Changing a minibinder against a PRD domain-containing protein

The target is a PRD domain-containing protein from Bacillaceae.

Target sequence: MNKLEMNKKLTILLEGQIITKQAYDVTNQTYDFLAAKFNKEPIENSEMFWTHMCMALARIEKGEELEGPSQAVVDDIYQTPYMEEIKEVIEFVKDQLHHEFPKEEQDYFYLHLHGVMENNK

Starting minibinder: SELLEELRLFLRVVAEIIRENRRELRQIDAEAGSGDPIGDYIRRIMRRDIRFLLERAVRGFRRMLRELLEEEEQ

Modelled complex:
């Protein structure tokens, strides 16, 4: 997905009040961060991640809670060879959002970002 | 009208996200049998994302429809 395609979807979601302006802005900033990290555009097979991310940021802003994964799933999520890269992305997002992540949202970001890293290595 | 086109684009994007999510769920079901804890978690999370999307889309749709009806009354 290139940034223009993503931005068009985010704009529609923002106008429809599905996401917030802050979620819209931070998601766009994260695209640029990842594109620089991969040194390429478009970011391949990332459509579901951007959709998840913008909605997750809106949930975090509202303080909505999620049911966490089972321990077996948690152990699998954190076996990623991309641990350092994912941490950098998550810290970037936290910094732009000015929010801490609930553990359940952070676990979900690791799962999705592992897939994005696999598709764009 | 601009409001009607905005409504059409909104519904199209929502439907696209739902179709993409359901396609991925079918792939997970094909790869992971029932009882796979990772597959079960991913399915639960993706269904929750769809529920969140739909709940907010109903609110957005009602707002856009109300605006469209108000425009016609003027």
């Amino acid at each position: 997905m290139n940034k223009l395609e993503m931005n068009k979807k985010l704009t529609i979601l923002l106008e429809g009040q599905i996401i917030t302006k802050q979620a819209y802005d931070v998601t766009n900033q994260t695209y640029d961060f990842l594109a620089a990290k991969f040194n390429k555009e478009p970011i391949e097979n990332s459509e579901m991640f951007w959709t998840h991310m913008c909605m997750a940021l809106a949930r975090i802003e509202k303080g909505e809670e999620l049911e966490g994964p089972s321990q077996a799933v948690v152990d699998d999520i954190y076996q990623t060879p991309y641990m350092e890269e994912i941490k950098e992305v998550i810290e970037f997002v936290k910094d732009q959002l000015h929010h801490e992540f609930p553990k359940e949202e952070q676990d979900y970001f690791y799962l999705h970002l592992h897939g994005v890293m696999e598709n764009n290595k | 009208s601009e409001l009607l086109e905005e409504l059409r684009l909104f519904l199209r994007v929502v439907a696209e996200i739902i179709r993409e999510n359901r396609r991925e769920l079918r792939q997970i079901d094909a790869e992971a049998g029932s009882g796979d804890p990772i597959g079960d978690y991913i399915r639960r999370i993706m269904r929750r994302d769809i529920r969140f999307l739909l709940e907010r889309a109903v609110r957005g749709f009602r707002r856009m429809l109300r605006e469209l009806l108000e425009e016609e009354e003027q």

All structures and binding changes described here are predictions, not measurements.

The first mutant changes V to Q at position 13 and E to R at position 20, both in the binder's first helix. On this prediction, the pair would make binding much weaker. Originally, V13 rests against target I12 and L13, while E20 forms a salt bridge with target K9 and touches target E47 and M48. The mutant cannot be placed reliably on the target, so it has no contacts to compare, and neither change can be blamed individually. The starting design remains the current lead.

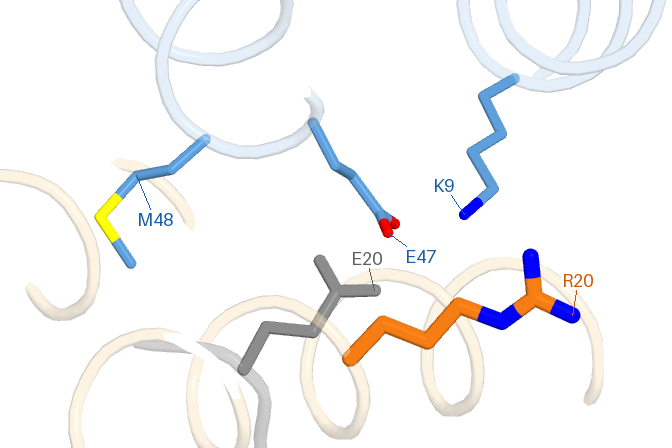
E to R at position 20 near target K9, E47 and M48, with the old side chain gray, the new one orange and target residues blue. The close-ups each come from a single predicted structure, whose polar contacts are dashed; the text counts only contacts that most of the models share.

Changing I to M at position 42, in the binder's second helix, increases its predicted affinity. Both side chains touch target L111, but contacts appear elsewhere: binder R44 forms a salt bridge with target E67, I45 reaches target L66, and F52 reaches target A58. Flexible, unbranched methionine may let the helix settle more comfortably. This mutant becomes the current lead.

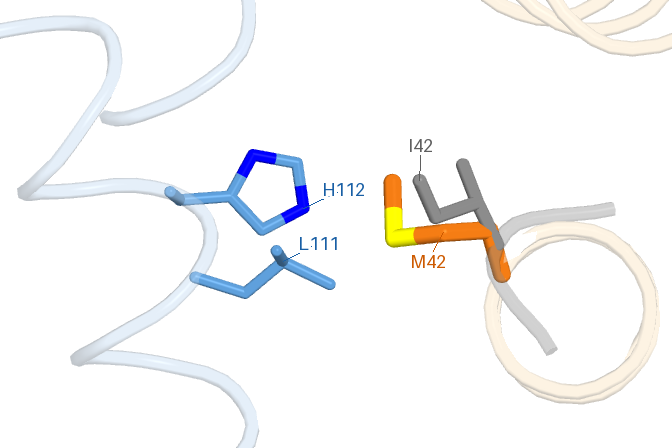
I to M at position 42, with target L111 and H112.

With V to T at position 13, predicted binding stays about level. Threonine keeps the contact with target I12 and loses the one with target L13. It has nearly the shape of valine, which may be why its hydroxyl group is tolerated. The change is not kept.

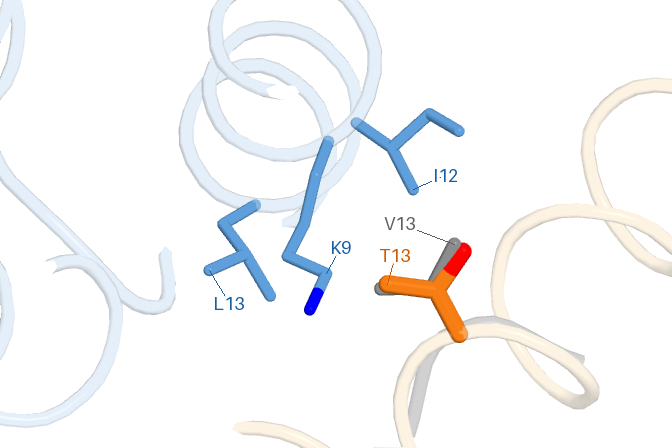
V to T at position 13, with target K9, I12 and L13.

Relative to the current lead, V to A at position 13 seems to disfavor complex formation in the model. Alanine also keeps target I12 and loses target L13, so that loss alone cannot explain the result. More likely, this spot needs the volume that valine and threonine supply. New contacts elsewhere, including binder E24 with target M48, do not compensate, and V13 stays.

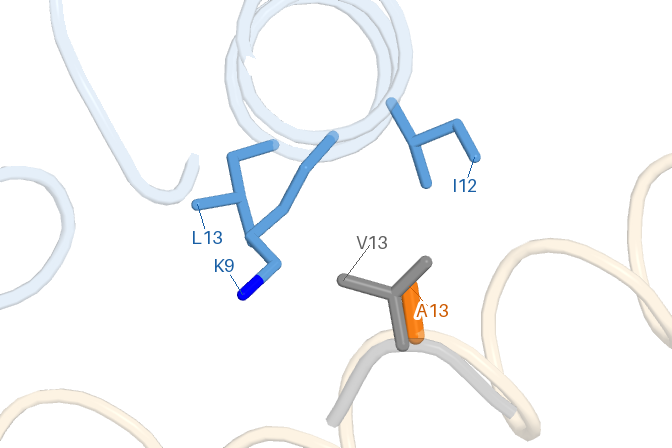
V to A at position 13, with target K9, I12 and L13.

Changing R to E at position 56, in the second helix, would make binding weaker on this prediction. Binder R56 lies against target I18 and close to the like charge of target K62. Glutamate keeps the I18 contact and forms a salt bridge with K62, which looks attractive on paper. However, binder F52 loses touch with target E64, and the new charge pair is evidently not enough. The current lead is unchanged.

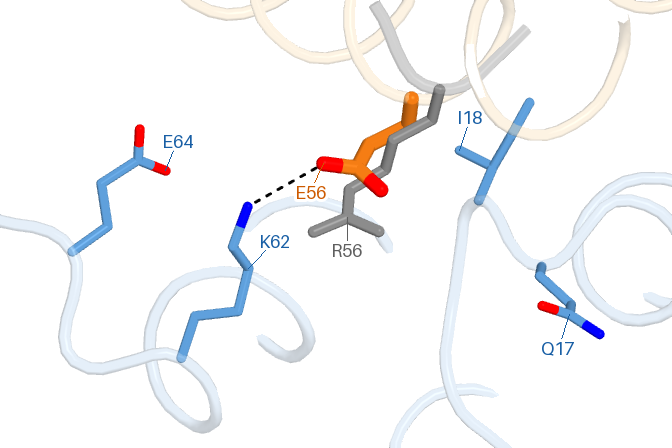
R to E at position 56, with target Q17, I18, K62 and E64.

The next change, A to Y at position 57, sharply decreases the binder's predicted affinity. Both residues only graze target I18, so the contacts do not explain the drop. One possibility is that the large ring fits poorly within the binder itself. A57 is retained.

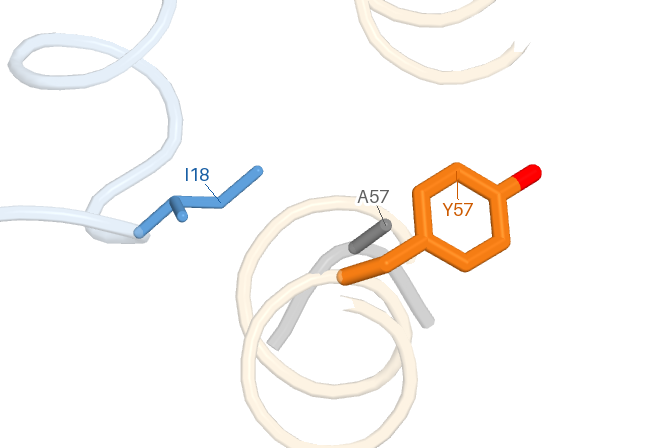
A to Y at position 57, with target I18.

For I to T at position 17, in the first helix, the predicted trend in binding is flat. Isoleucine leans on target L13 and T51, whereas threonine gives up those contacts and hydrogen bonds to target K9. The polar interaction may roughly repay the lost packing. The current lead keeps I17.

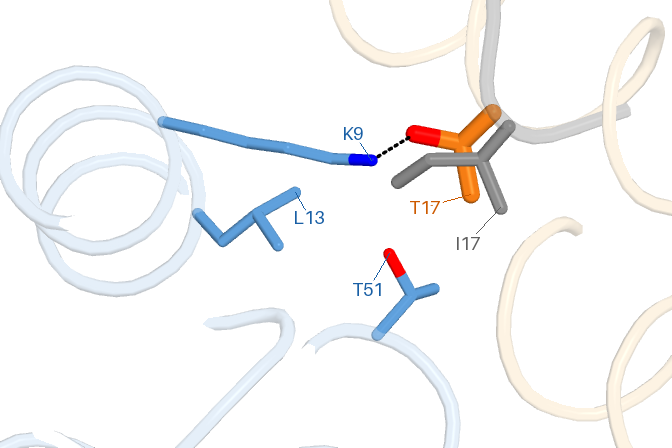
I to T at position 17, with target K9, L13 and T51.

Compared with the current lead, R to W at position 56 appears to strongly disfavor the modelled complex. Tryptophan leaves target K62 and lies across target I12, L13, G16 and I18. Meanwhile binder F10 loses target G16 and I18, and binder V13 loses target L13. The bulky ring seems to displace the first helix from a patch it already covers. The change is discarded.

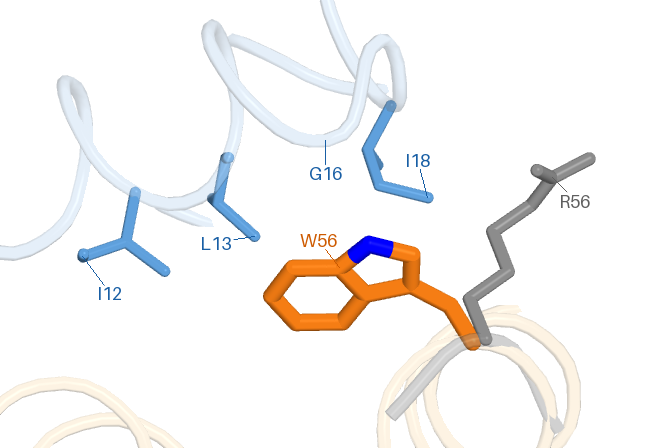
R to W at position 56, with the old binder laid onto the new pose and target I12, L13, G16 and I18 drawn.

Another mutant combines E to R at position 55 with R to E at position 56. Together, they would be expected to strengthen binding. Binder E55 has no lasting target contact, but R55 forms a salt bridge with target E64. E56 again touches target I18 and pairs with target K62, though it also lies near the like charge of target E64. Binder F52 gains contact with target K62.

Since E56 alone is unfavorable, adding R55 is what turns the result, perhaps by offsetting the neighboring negative charges. R55 is not tested alone, so whether it needs E56 is unknown. Both changes enter the current lead.

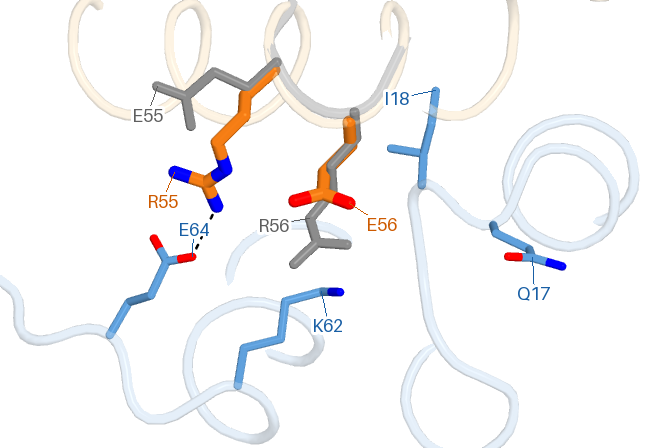
E to R at position 55 and R to E at position 56, with target Q17, I18, K62 and E64.

Changing R to H at position 63, further along the second helix, does not appreciably alter predicted affinity. Both side chains sit against target Q17, suggesting that this contact needs neither arginine's length nor its full charge. R63 stays.

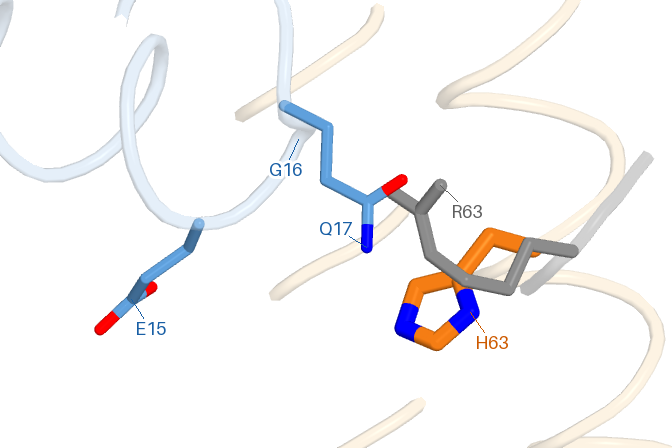
R to H at position 63, with target E15, G16 and Q17.

With F to W at position 10, in the first helix, predicted binding heads steeply downward. Both rings touch target I12, G16 and I18, so the contacts alone do not account for it. Glycine leaves room for a ring to lie close to the target backbone, and the larger indole may fit that space poorly. F10 is retained.

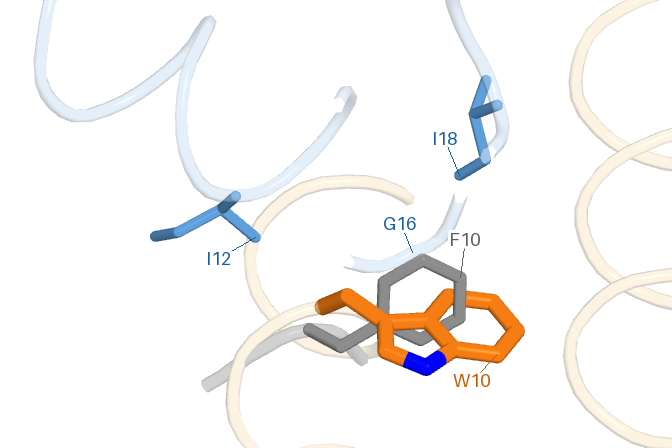
F to W at position 10, with target I12, G16 and I18.

Against the current lead, E to H at position 20 seems to make the modelled complex far less favorable. Histidine keeps contact with target M48 and touches target E47, but the salt bridge to target K9 disappears. Binder Y41 also loses target I77, and F52 loses target K62. Largely neutral histidine may be a poor substitute here because it forms no replacement charge pair. The change is dropped.

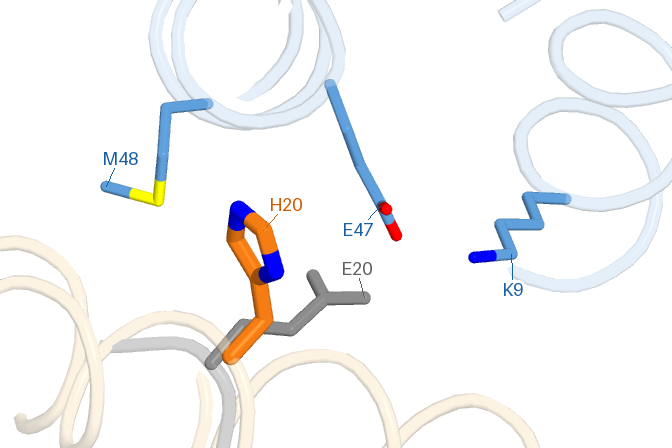
E to H at position 20, with target K9, E47 and M48.

On this prediction, Y to A at position 41, in the second helix, would make binding stronger. Tyrosine spans target P69, V73, I77 and L111, while alanine reaches only V73. Binder I45 now meets target H52, and M46 meets target M48, although some contacts vanish, including binder I38 with target D76. The ring may have been propping the helix away from a better fit, so a well-connected side chain is not necessarily a helpful one. This mutant becomes the current lead.

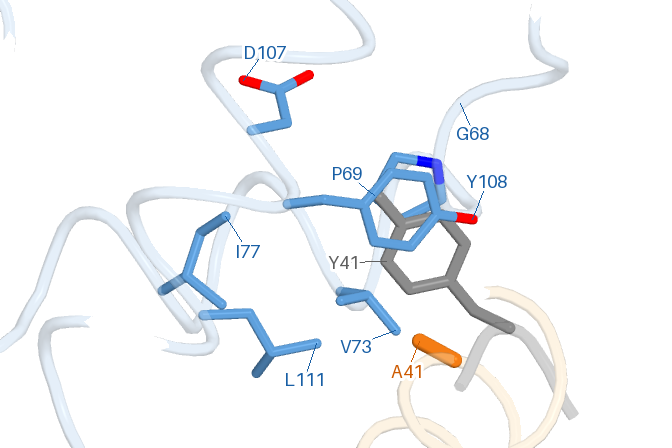
Y to A at position 41, with target P69, V73, I77 and L111 among the residues drawn.

Changing E to R at position 20 together with I to K at position 45 greatly decreases predicted affinity. R20 trades the salt bridge with target K9 for one with target E47. In the second helix, I45 nestles among target H52, L66 and Y108. Lysine leaves L66 and hydrogen bonds to target H52 and H112, while binder D49 loses its packing against target H52 and R48 loses its salt bridge with target E64. Partly burying a charge may be costly, but this mutant alone cannot separate the changes. Neither is kept.

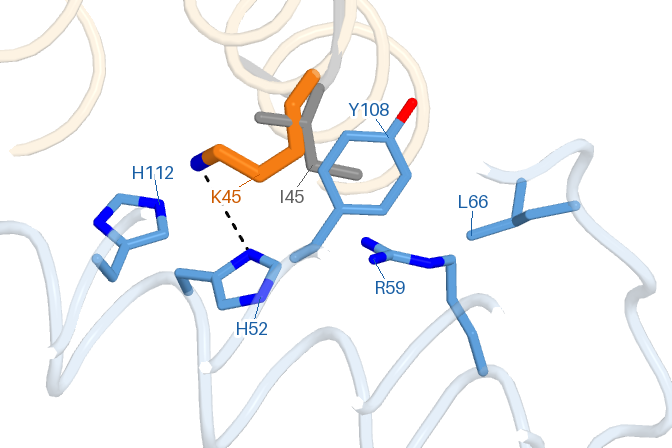
I to K at position 45, with target H52, R59, L66, Y108 and H112.

For E to R at position 20 by itself, predicted binding moves neither clearly up nor down. Arginine again pairs with target E47 in place of target K9, and touches target M48. Either charge seems workable when it finds a partner, which histidine does not. This points to K45 as the trouble in the previous mutant. It also casts suspicion on Q13 in the first, though that mutant has a different background. E20 stays.

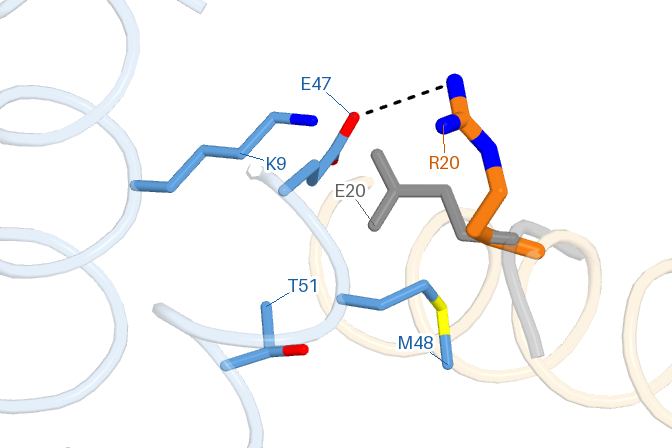
E to R at position 20, with target K9, E47, M48 and T51.

Tried on the current lead, V to T at position 13 seems to leave modelled complex formation essentially unaffected. Threonine touches target K9 and I12, where valine touches target I12 and L13. The repeated result supports the idea that size and shape matter here. V13 is retained.

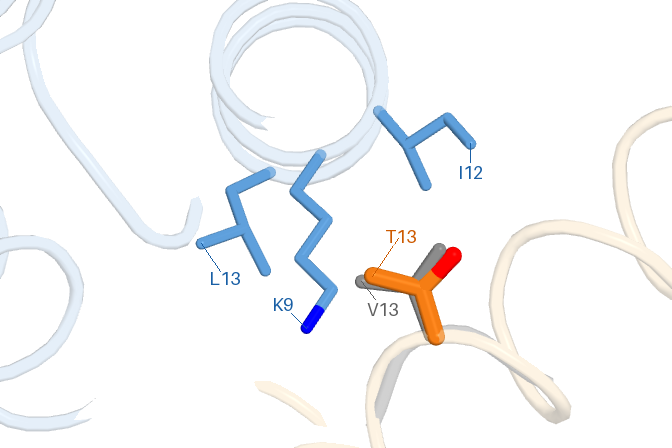
V to T at position 13, with target K9, I12 and L13.

The next mutant changes I to M at position 17 and R to A at position 44. On this prediction, binding would be little different. Methionine preserves isoleucine's contacts with target L13 and T51. In the current lead, R44 merely brushes target E67, G68, P69 and Y108, and alanine only skims Y108, so there is probably little to lose. Neither change is carried forward.

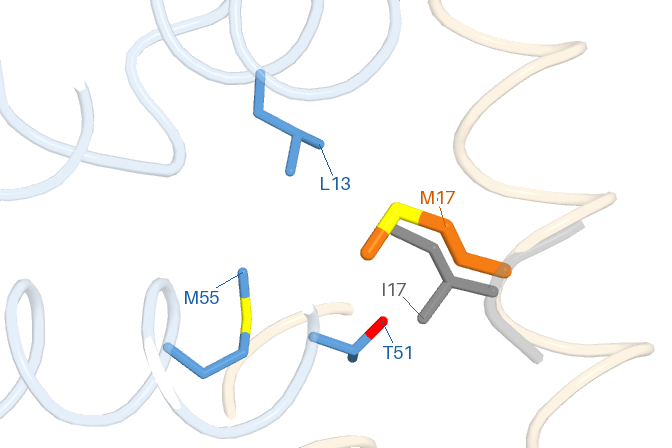
I to M at position 17, with target L13, T51 and M55.

Within the second helix, D to V at position 49 markedly lowers the binder's predicted affinity. Aspartate hydrogen bonds to target H52, forms a salt bridge with target R59 and lies against target M55. Valine can make neither polar interaction and has only glancing contact with target T51 and H52. This site appears to depend on the carboxylate, and D49 stays.

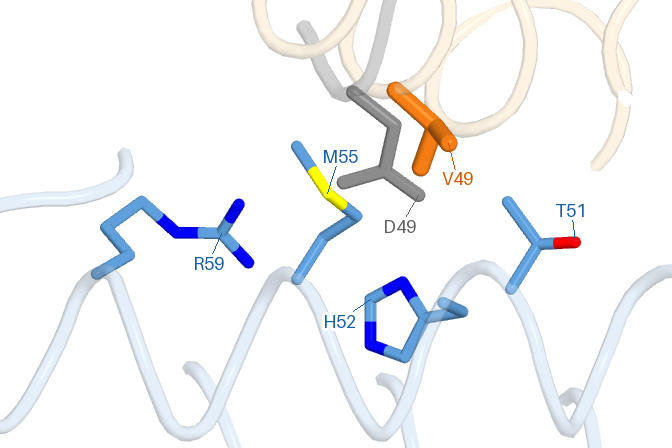
D to V at position 49, with target T51, H52, M55 and R59.

With D to E at position 40, also in the second helix, predicted binding holds steady. Neither side chain makes sustained contact with the target, and the charge is the same, so little effect is unsurprising. The change is not adopted.

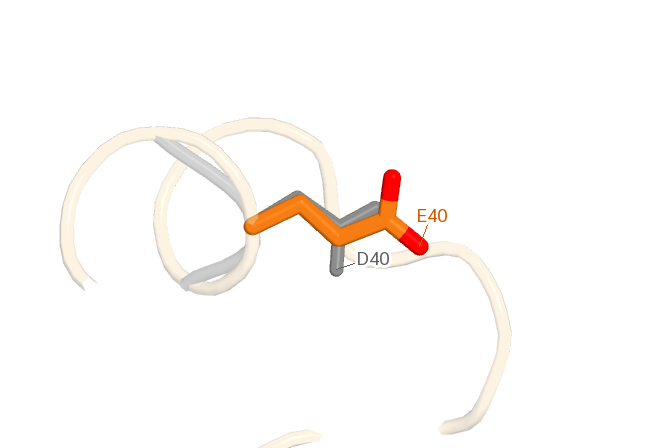
D to E at position 40, with no target residue close enough to draw.

The best design overall carries Y to A at position 41, I to M at position 42, E to R at position 55 and R to E at position 56. It is predicted to bind much better than the starting design, with a confidently modelled interface.

Final minibinder: SELLEELRLFLRVVAEIIRENRRELRQIDAEAGSGDPIGDAMRRIMRRDIRFLLREAVRGFRRMLRELLEEEEQ

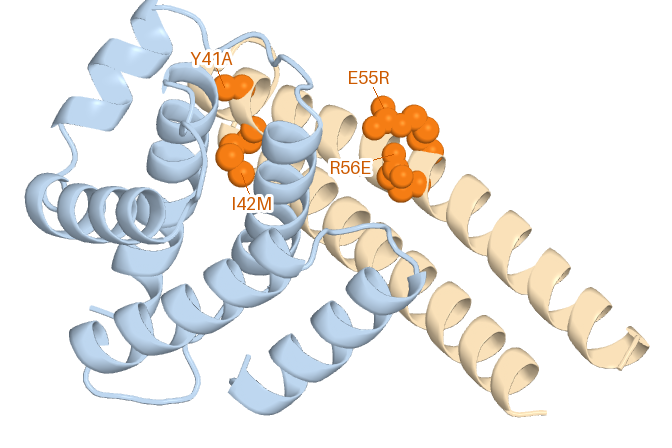
The final complex, with the target pale blue, the binder pale orange and side chains that differ from the start as orange spheres.

For this target, the predictions favor closely sized side chains along the binder's first helix. Position 10 suits phenylalanine over target I12, G16 and I18, and position 13 suits valine or threonine beside target I12. Position 17 is more forgiving. Position 20 does best with a charged side chain that pairs with target K9 or E47.

Along the second helix, they favor alanine at position 41 by target V73, methionine at position 42 against target L111 and H112, and hydrophobic isoleucine at position 45 among target H52, L66 and Y108. Aspartate at position 49 serves target H52 and R59. Binder F52 and L53 cover target M55, though neither is varied. R55 and E56 together complement target E64 and K62, while positions 40, 44 and 63 tolerate the changes tried.

The predictions argue against larger rings at positions 10, 56 and 57, alanine at position 13, histidine at position 20, lysine at position 45, loss of the acid at position 49, and E56 without R55. Throughout, they favor a good fit of both helices over any single added contact.